# Mutating a nanobody against a UbiK family accessory factor

A histidine on one of the target's helices sits where all three binding loops (CDRs) of the starting nanobody converge. Around it lie a hydrophobic surface, several charged side chains and a glycine-rich tail. The target is an accessory factor of the UbiK family from Enterobacteriaceae. All structures and binding outcomes here are computed, and none has been measured.

Target sequence: MTALNKQAMREEFEICSKDRMRRMALALLDELEAAEKRIAELEAREVVLPPLNDDLIAILGRPNFTCSHLAELMRKSGDEIRRKSEHEQAAVIHWFLGIYLEHGDKWEGVAKADIQSRVAAAGIGVKGE

Starting nanobody: QVQLVESGGGSVQAGGSLRLSCAASGVTDSIFAMGWFRQAPGKQREFVAAIFSFFGMTYYADSVKGRFTITRDNAKNTMYLQMDSLKPEDTAVYYCNAYAVDEDRRSVTYWGQGTQVTVSS

Predicted complex (target, then binder):
Amino acid sequence: MTALNKQAMREEFEICSKDRMRRMALALLDELEAAEKRIAELEAREVVLPPLNDDLIAILGRPNFTCSHLAELMRKSGDEIRRKSEHEQAAVIHWFLGIYLEHGDKWEGVAKADIQSRVAAAGIGVKGE
Amino acid sequence: QVQLVESGGGSVQAGGSLRLSCAASGVTDSIFAMGWFRQAPGKQREFVAAIFSFFGMTYYADSVKGRFTITRDNAKNTMYLQMDSLKPEDTAVYYCNAYAVDEDRRSVTYWGQGTQVTVSS
């Protein structure tokens, strides 16, 4: 945003007609409204961490061994996840966090449905191989 | 590195009940799913039920839904199959199995020895 040329406007106000002063005042209001709108847009882009609530504890504090189980499910569904604990843990936590950021406190139900769909599609634990 | 021991098989009249147990030992934290398969004489082995380590999710073959219930006691590393309203067509050798993630972070399957279930009309 370009700053208003305040000095030039001040000089105009000192000598302008009443009608011209009214038009300049309306233009200043338009510029103020545009600036306020731009500030709101920039503030809406700010990333704010939610409080560490029970849902986030369940996601971020997920035990490593359950991450290895879920990572294997994700691989069977076609995801590429390196066979290292930090990659498995990151992939699973990132997956659930994404669901939480979209669905809020309903994240666990959405995750269960996704897992159910993946298990059914892959036949894991139901085909004997 | 996982051993499975089945118990609870036997003979029962149609309409009766049996409860199968499968005790797991060894590296049991590696197990992400346990289940039951069955094989009747002259037939292929077929899926019966499974239970997963995540969210306690369970799955059943259509032929046993509403009659069989699979549960797992994590403290005892033991899985159970409660079989109610048994029919002669449920007669089979029932096998416990487990899906686990091995040291190479790859899935591996373990099988029990099987236990006979006989349902007489």
């Amino acid at each position: 945003m370009t700053a208003l040329n305040k000095q030039a406007m001040r000089e105009e106000f000192e000598i302008c007609s009443k009608d011209r002063m009214r038009r300049m005042a309306l233009a200043l209001l338009d510029e103020l409204e545009a600036a306020e709108k731009r500030i709101a847009e920039l503030e809406a882009r700010e990333v704010v961490l939610p409080p560490l609530n029970d849902d986030l504890i369940a996601i971020l504090g997920r035990p490593n061994f359950t991450c290895s189980h879920l990572a294997e499910l994700m691989r069977k569904s076609g995801d590429e996840i390196r066979r290292k604990s930090e990659h498995e843990q990151a992939a699973v936590i990132h997956w659930f966090l994404g669901i939480y950021l979209e669905h809020g406190d309903k994240w666990e139900g959405v995750a269960k449905a996704d897992i159910q769909s993946r298990v059914a599609a892959a036949g894991i634990g139901v085909k004997g191989e | 590195q996982v051993q499975l021991v089945e118990s609870g098989g036997g003979s029962v009249q149609a309409g009766g009940s049996l409860r199968l147990s499968c005790a797991a030992s060894g590296v049991t934290d590696s197990i992400f799913a346990m289940g039951w398969f069955r094989q009747a004489p002259g037939k292929q082995r077929e899926f019966v039920a499974a239970i997963f380590s995540f969210f306690g999710m369970t799955y059943y073959a259509d032929s046993v839904k509403g009659r069989f219930t699979i549960t797992r006691d994590n403290a005892k590393n033991t899985m159970y199959l409660q079989m109610d309203s048994l029919k002669p067509e449920d007669t089979a050798v029932y096998y416990c199995n487990a899906y686990a993630v091995d040291e190479d972070r790859r899935s591996v399957t373990y099988w029990g020895q099987g236990t006979q279930v006989t349902v007489s009309s």

Residues are numbered sequentially along each chain, without an antibody numbering scheme. Mutations are always in the nanobody, and each mutant is built on and compared with the template, the best design so far.

## R106E + S107A

In CDR3, R106 lies against the like-charged target R83, while S107 hydrogen-bonds to target E72 and K76. The mutant is predicted to bind much more weakly and has no reliable docked structure. Losing the serine hydroxyl may outweigh any relief of repulsion, although the two effects cannot be separated.

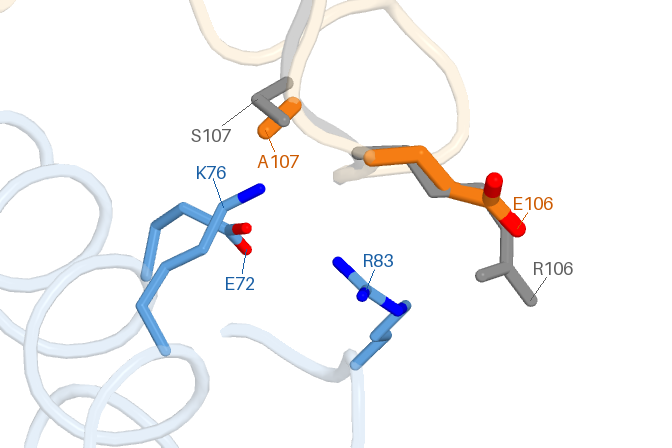
R106E + S107A near target E72, K76 and R83, with old side chains in gray, new ones in orange and target residues in blue. These views use one predicted model apiece and draw its polar contacts as dashes; a bond that most other predictions lack is treated as absent in the text.

## M57N + Y99K

M57 in CDR2 rests on target K112, I115 and Q116. Y99 in CDR3 lies along the target's tail, hydrogen-bonding to the backbone of G128 and E129. Replacing both is expected to hurt badly. The model finds no convincing placement, perhaps because asparagine and lysine cannot replace the nonpolar surfaces removed.

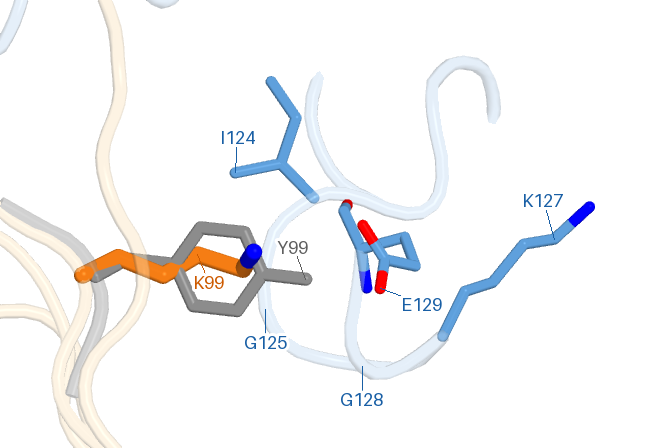
Y99K overlaid on the template's pose, near target I124, G125, K127, G128 and E129.

## Y59H + R105Y

Y59 in CDR2 touches target Q116 and V119. R105 in CDR3 lies across target R83, K84 and S85 and forms a salt bridge with target E88. Predicted binding is far weaker, with no dependable pose. Losing the salt bridge is one possible cause, but either mutation could be responsible.

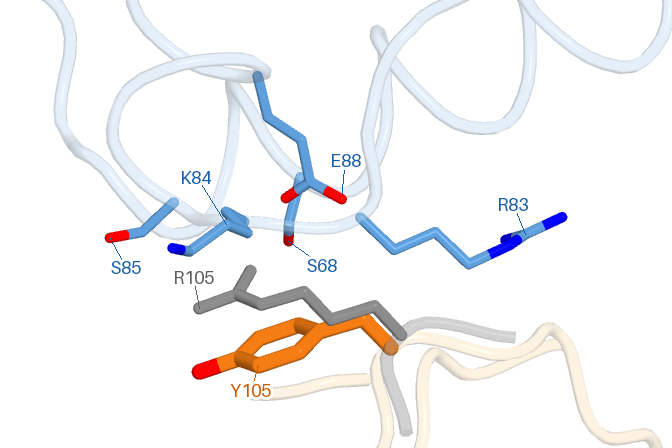
R105Y overlaid on the template's pose, near target R83, K84, S85 and E88.

## D29T + F55Y

The backbone of D29 in CDR1 hydrogen-bonds to target H69, and F55 in CDR2 contacts target F96, E108, K112 and I115. This mutant is predicted to bind more tightly and becomes the template.

T29 keeps the backbone bond, and the nanobody's V101 now reaches target E72. Y55 gives up target F96 but keeps its other neighbours, and later models of this design show it hydrogen-bonding to target E108. A hydroxyl plausibly suits this charged edge, although D29T may share the credit.

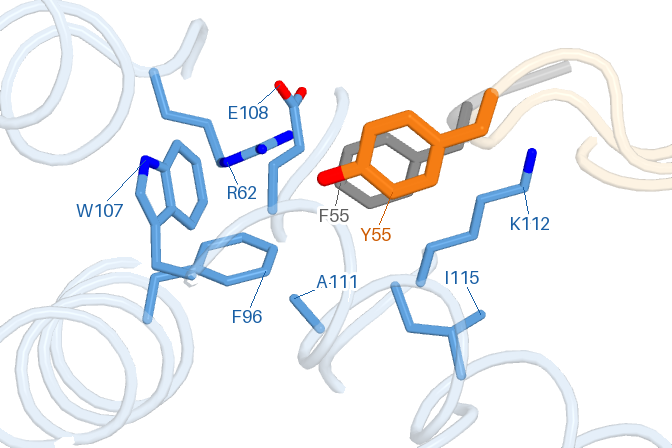
F55Y among target F96, E108, K112 and I115.

## F52L + R105G

F52 in CDR2 covers target V119 and I124, while R105 pairs with target E88. Together these mutations are expected to hurt severely, leaving the binding mode unresolved. Leucine offers less surface than phenylalanine, and glycine removes a side chain while loosening the loop, so both are suspects.

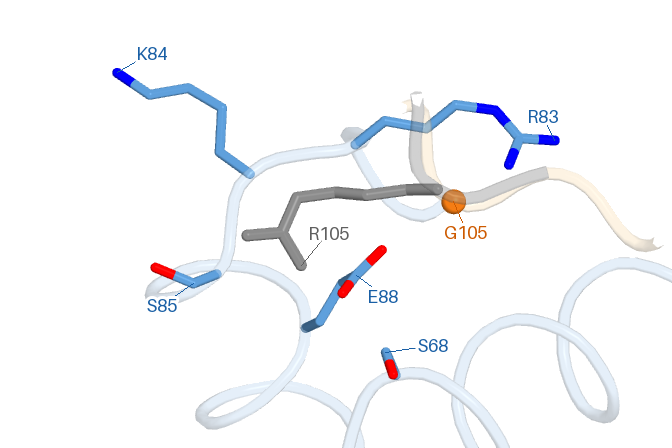
R105G near target R83, K84, S85 and E88.

## F32V + F52K

F32 in CDR1 touches target H69 and I124, sharing the latter with F52. The mutant is predicted to bind far more weakly and cannot be placed with confidence. Shrinking one ring to valine and exchanging the other for a charge probably dismantles the hydrophobic cluster around target I124.

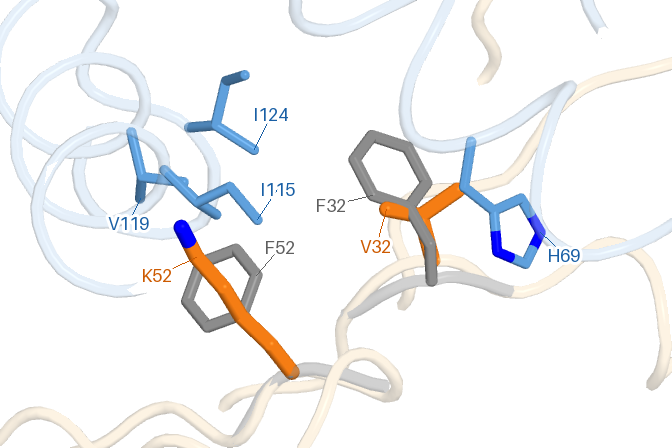
F32V + F52K overlaid on the template's pose, near target H69, I115, V119 and I124.

## Y55D + T109Y

Y55 lies against target E108, K112 and I115, and T109 in CDR3 hydrogen-bonds to the backbone of target E129. A large loss of binding is predicted, and no trustworthy complex emerges. Aspartate would bring negative charge close to target E108, while tyrosine at 109 might crowd the tail.

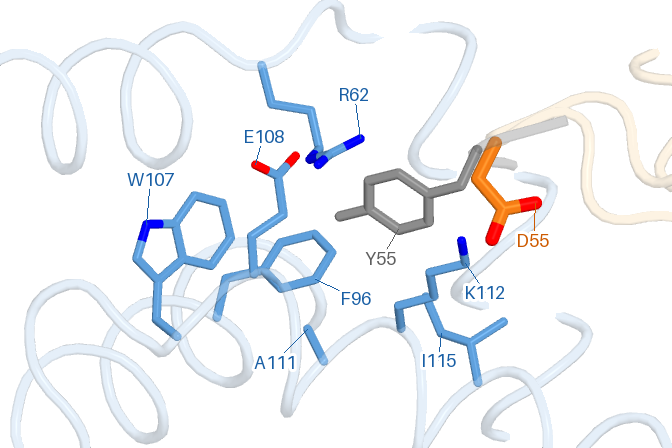
Y55D overlaid on the template's pose, near target F96, E108, K112 and I115.

## Y59I + R105Y

In this template Y59 rests on target V119, and R105 still bridges to target E88. The pair is expected to hurt greatly, with the docking left uncertain. R105Y has now appeared in two much weaker mutants, which casts suspicion on it without isolating it.

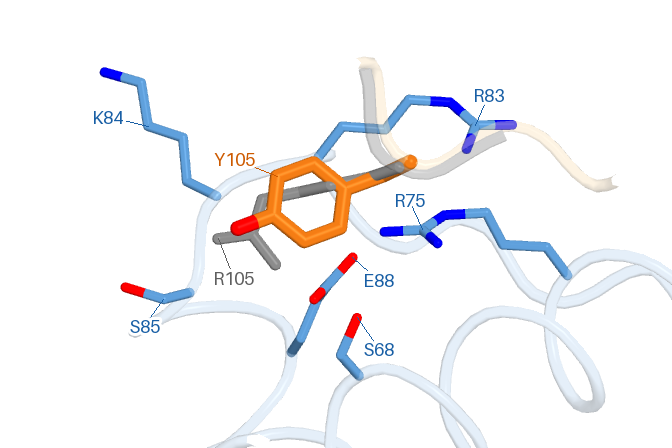
R105Y near target R75, R83, K84, S85 and E88.

## R105H

Here R105, with its salt bridge to target E88 and backbone bond to target R83, changes alone. Histidine is expected to help, and the mutant becomes the template.

H105 keeps the same neighbours and backbone bond, with a hydrogen bond to target E88 replacing the salt bridge. The nanobody's S107 loses its backbone bond to target E72. The salt bridge thus appears dispensable: a compact, largely neutral donor may sit more comfortably beside the positive target R83 and K84.

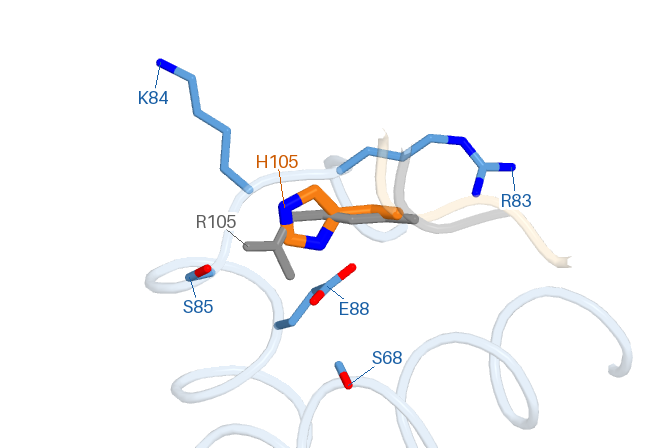
R105H near target R83, K84, S85 and E88.

## Y59H

Y59, resting on target V119, is now mutated by itself. Predicted binding is essentially unchanged, and the template stays. H59 only grazes target V126, while the nanobody's F54 loses target H69 and L73 and its Y55 loses the bond to target E108. Why these losses cost so little is unclear, but the result points toward R105Y as the liability in Y59H + R105Y.

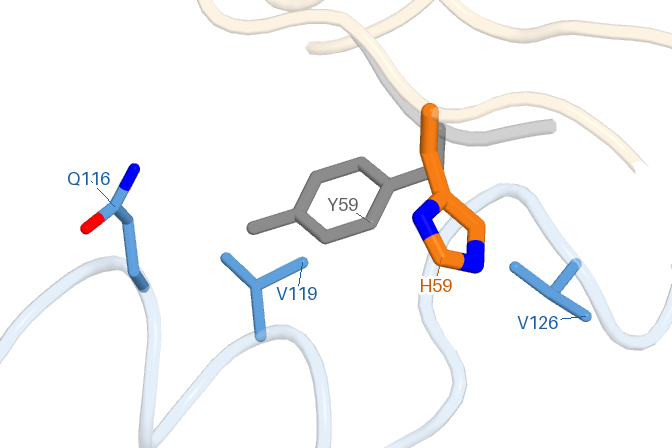
Y59H near target Q116, V119 and V126.

## T29W + H105Y

T29 bonds to target H69 through its backbone, and H105 hydrogen-bonds to target E88. The mutant is predicted to bind much more weakly, with no credible pose. Tryptophan may be too bulky at 29. Tyrosine at 105 again accompanies a large loss, perhaps because its long, rigid side chain fits poorly beside target E88.

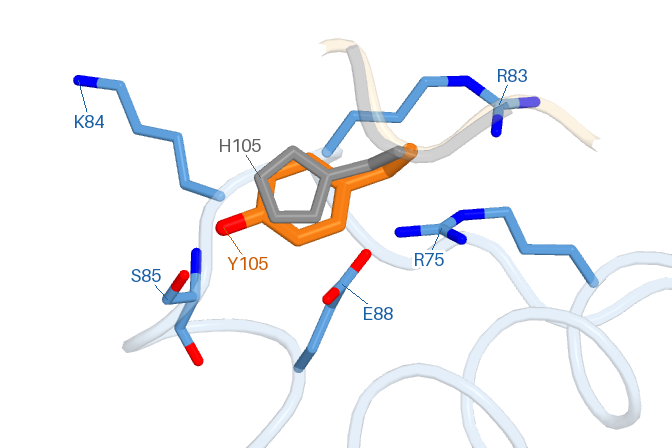
H105Y overlaid on the template's pose, near target R83, K84, S85 and E88.

## M57G

M57 spans target K112, I115 and Q116. Removing its side chain is expected to hurt badly, and the model no longer settles on a complex. Methionine probably supplies needed nonpolar contact with this helix, consistent with the mutant containing M57N. Glycine may also make CDR2 too flexible.

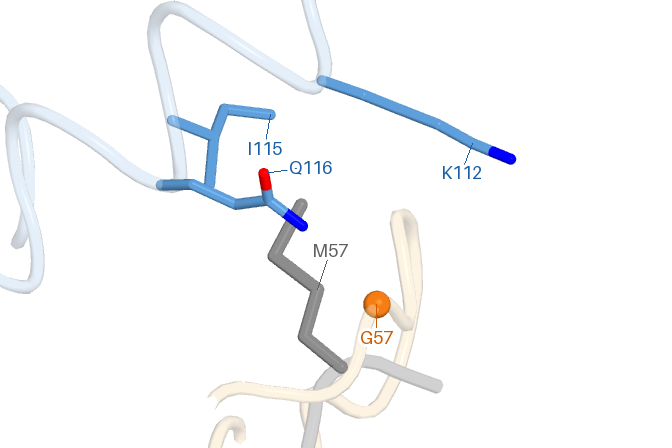
M57G near target K112, I115 and Q116.

## A50E

A50 in CDR2 makes only marginal contact with target G125. With glutamate here, the nanobody is predicted to bind far more weakly and lacks a reliable pose. There is probably little room for a larger, charged side chain against the tail, so a light contact need not mean free space.

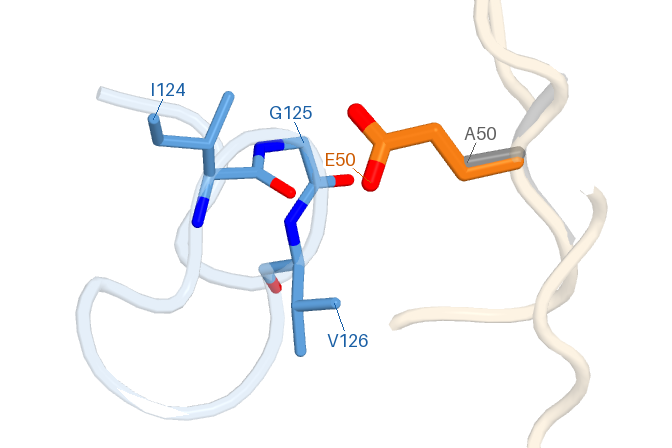
A50E overlaid on the template's pose, near target I124, G125 and V126.

## Y55F

Y55 hydrogen-bonds to target E108 and leans on target K112 and I115. Deleting its hydroxyl is expected to hurt. F55 regains target F96 but cannot make the hydrogen bond, and the nanobody's F54 loses target V119. This suggests that tyrosine contributed to the gain from D29T + F55Y.

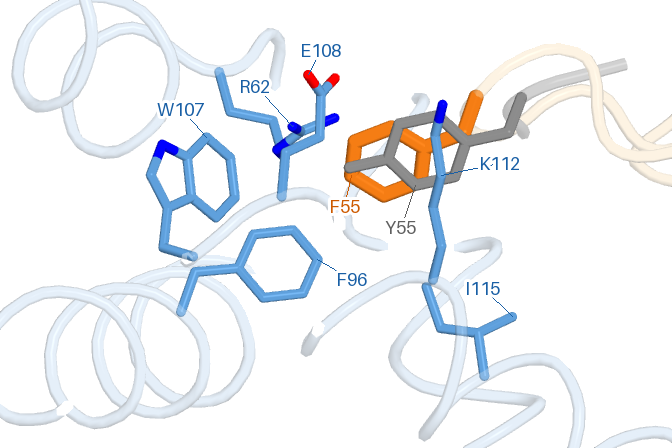
Y55F among target F96, E108, K112 and I115.

## F54Q + Y55F

F54 in CDR2 contacts target H69, L70, L73, I115 and V119, while Y55 bonds to target E108. The mutant is predicted to bind more weakly. Q54 hydrogen-bonds to target R62 but retains only L70 of its old partners. F55 lacks the bond to target E108, and the nanobody's S53 loses its bond to target H69. Since Y55F alone is also unfavourable, glutamine's own effect remains uncertain.

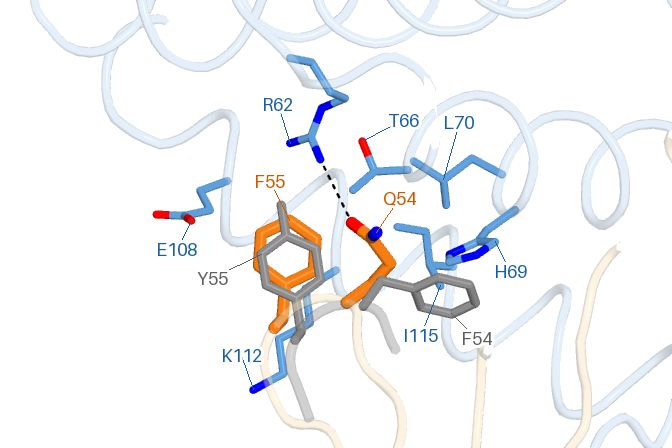
F54Q + Y55F near target R62, H69, L70, E108, K112 and I115.

## F52Y + F54I

F52 covers target V119 and I124, and F54 occupies the hydrophobic patch around target L70 and I115. Tighter binding is predicted, making this the new template.

Y52 keeps its packing and adds a hydrogen bond to the backbone of target I124. I54 contacts target T66, L70 and I115, and the nanobody's F32 takes up target L73. Its F47 loses target G125, and its S107 loses target E72. The new bond and the repacking around a smaller side chain may both contribute.

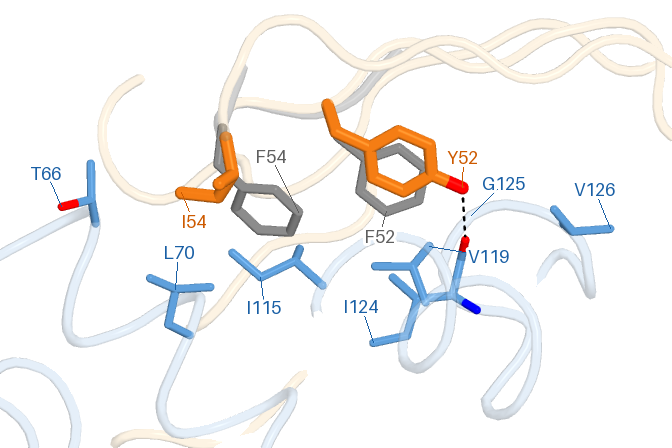
F52Y + F54I near target T66, L70, I115, V119 and I124.

## I54Y

I54 sits against target T66, L70 and I115. Tyrosine here is expected to hurt considerably. Y54 touches target H69 and L70 but leaves T66 and I115. The nanobody also loses the F32 contact with target L73 and the hydrogen bonds from S53 and Y55, despite new contacts with target G125 and S68. Because phenylalanine was accommodated earlier, the hydroxyl's polarity or extra length may be what disturbs this patch.

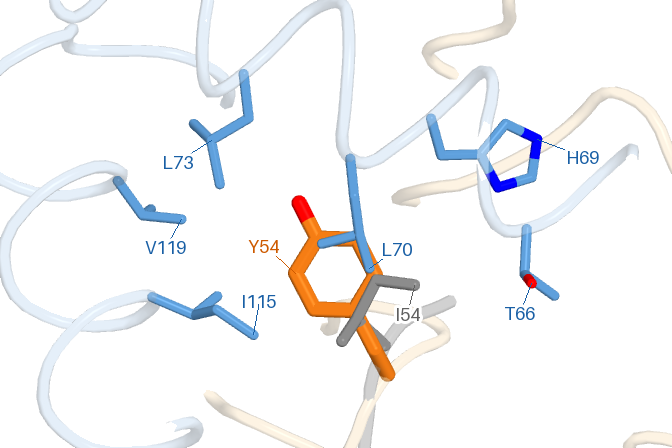
I54Y near target T66, H69, L70, L73 and I115.

## Y55F on the Y52 + I54 template

Y55 still hydrogen-bonds to target E108 and rests on target K112 and I115. On this template, the phenylalanine mutant is predicted to bind much more weakly. F55 adds contact with target A111 and a backbone bond to target K112, but loses the bond to target E108. CDR1 also rearranges: S30 gains contacts with target F65 and H69 as T29 loses them, and F32 trades target L73 for V119. The hydroxyl may help position both loops.

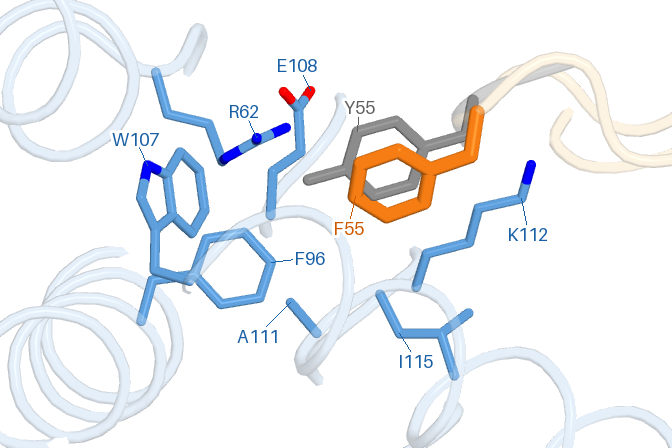
Y55F among target E108, A111, K112 and I115.

## What the target wants from a binder

The best design carries D29T + F52Y + F54I + F55Y + R105H. It has a confidently modelled interface and is predicted to bind far more tightly than the starting nanobody.

Final nanobody: QVQLVESGGGSVQAGGSLRLSCAASGVTTSIFAMGWFRQAPGKQREFVAAIYSIYGMTYYADSVKGRFTITRDNAKNTMYLQMDSLKPEDTAVYYCNAYAVDEDHRSVTYWGQGTQVTVSS

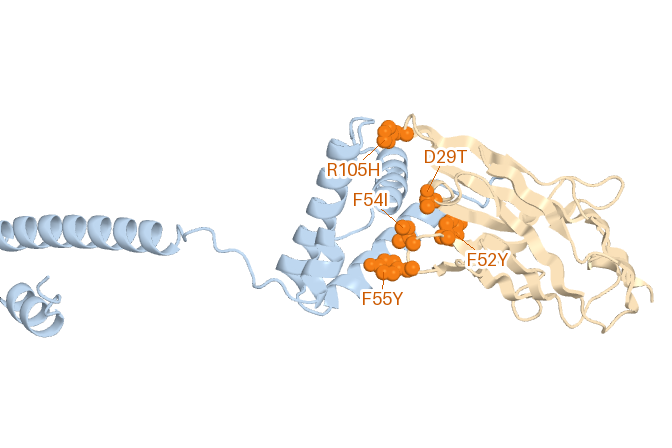
The final complex, with the target in pale blue, the nanobody in pale orange and side chains that differ from the start as orange spheres.

The predictions favour a hydrophobic centre with hydrogen bonds at its edges. The nanobody's F32, Y52, I54 and M57 cover target L70, L73, I115, V119 and I124, while the backbone of T29 and S30, together with S53, holds target H69. Framework residues F37, F47 and W111 cradle the tail, although they were never varied.

The best-supported choices are tyrosine at nanobody position 55 and histidine at 105, each donating a hydrogen bond to a target glutamate, along with methionine at 57 and a small residue at 50. Tyrosine at 52 and isoleucine at 54 are favoured as a pair, and position 59 tolerates histidine.

The predictions argue against glutamate at 50, tyrosine at 54, phenylalanine at 55 and glycine at 57. On evidence from double mutants only, they also disfavour tyrosine at 105 and the loss of aromatic rings at 32 and 52.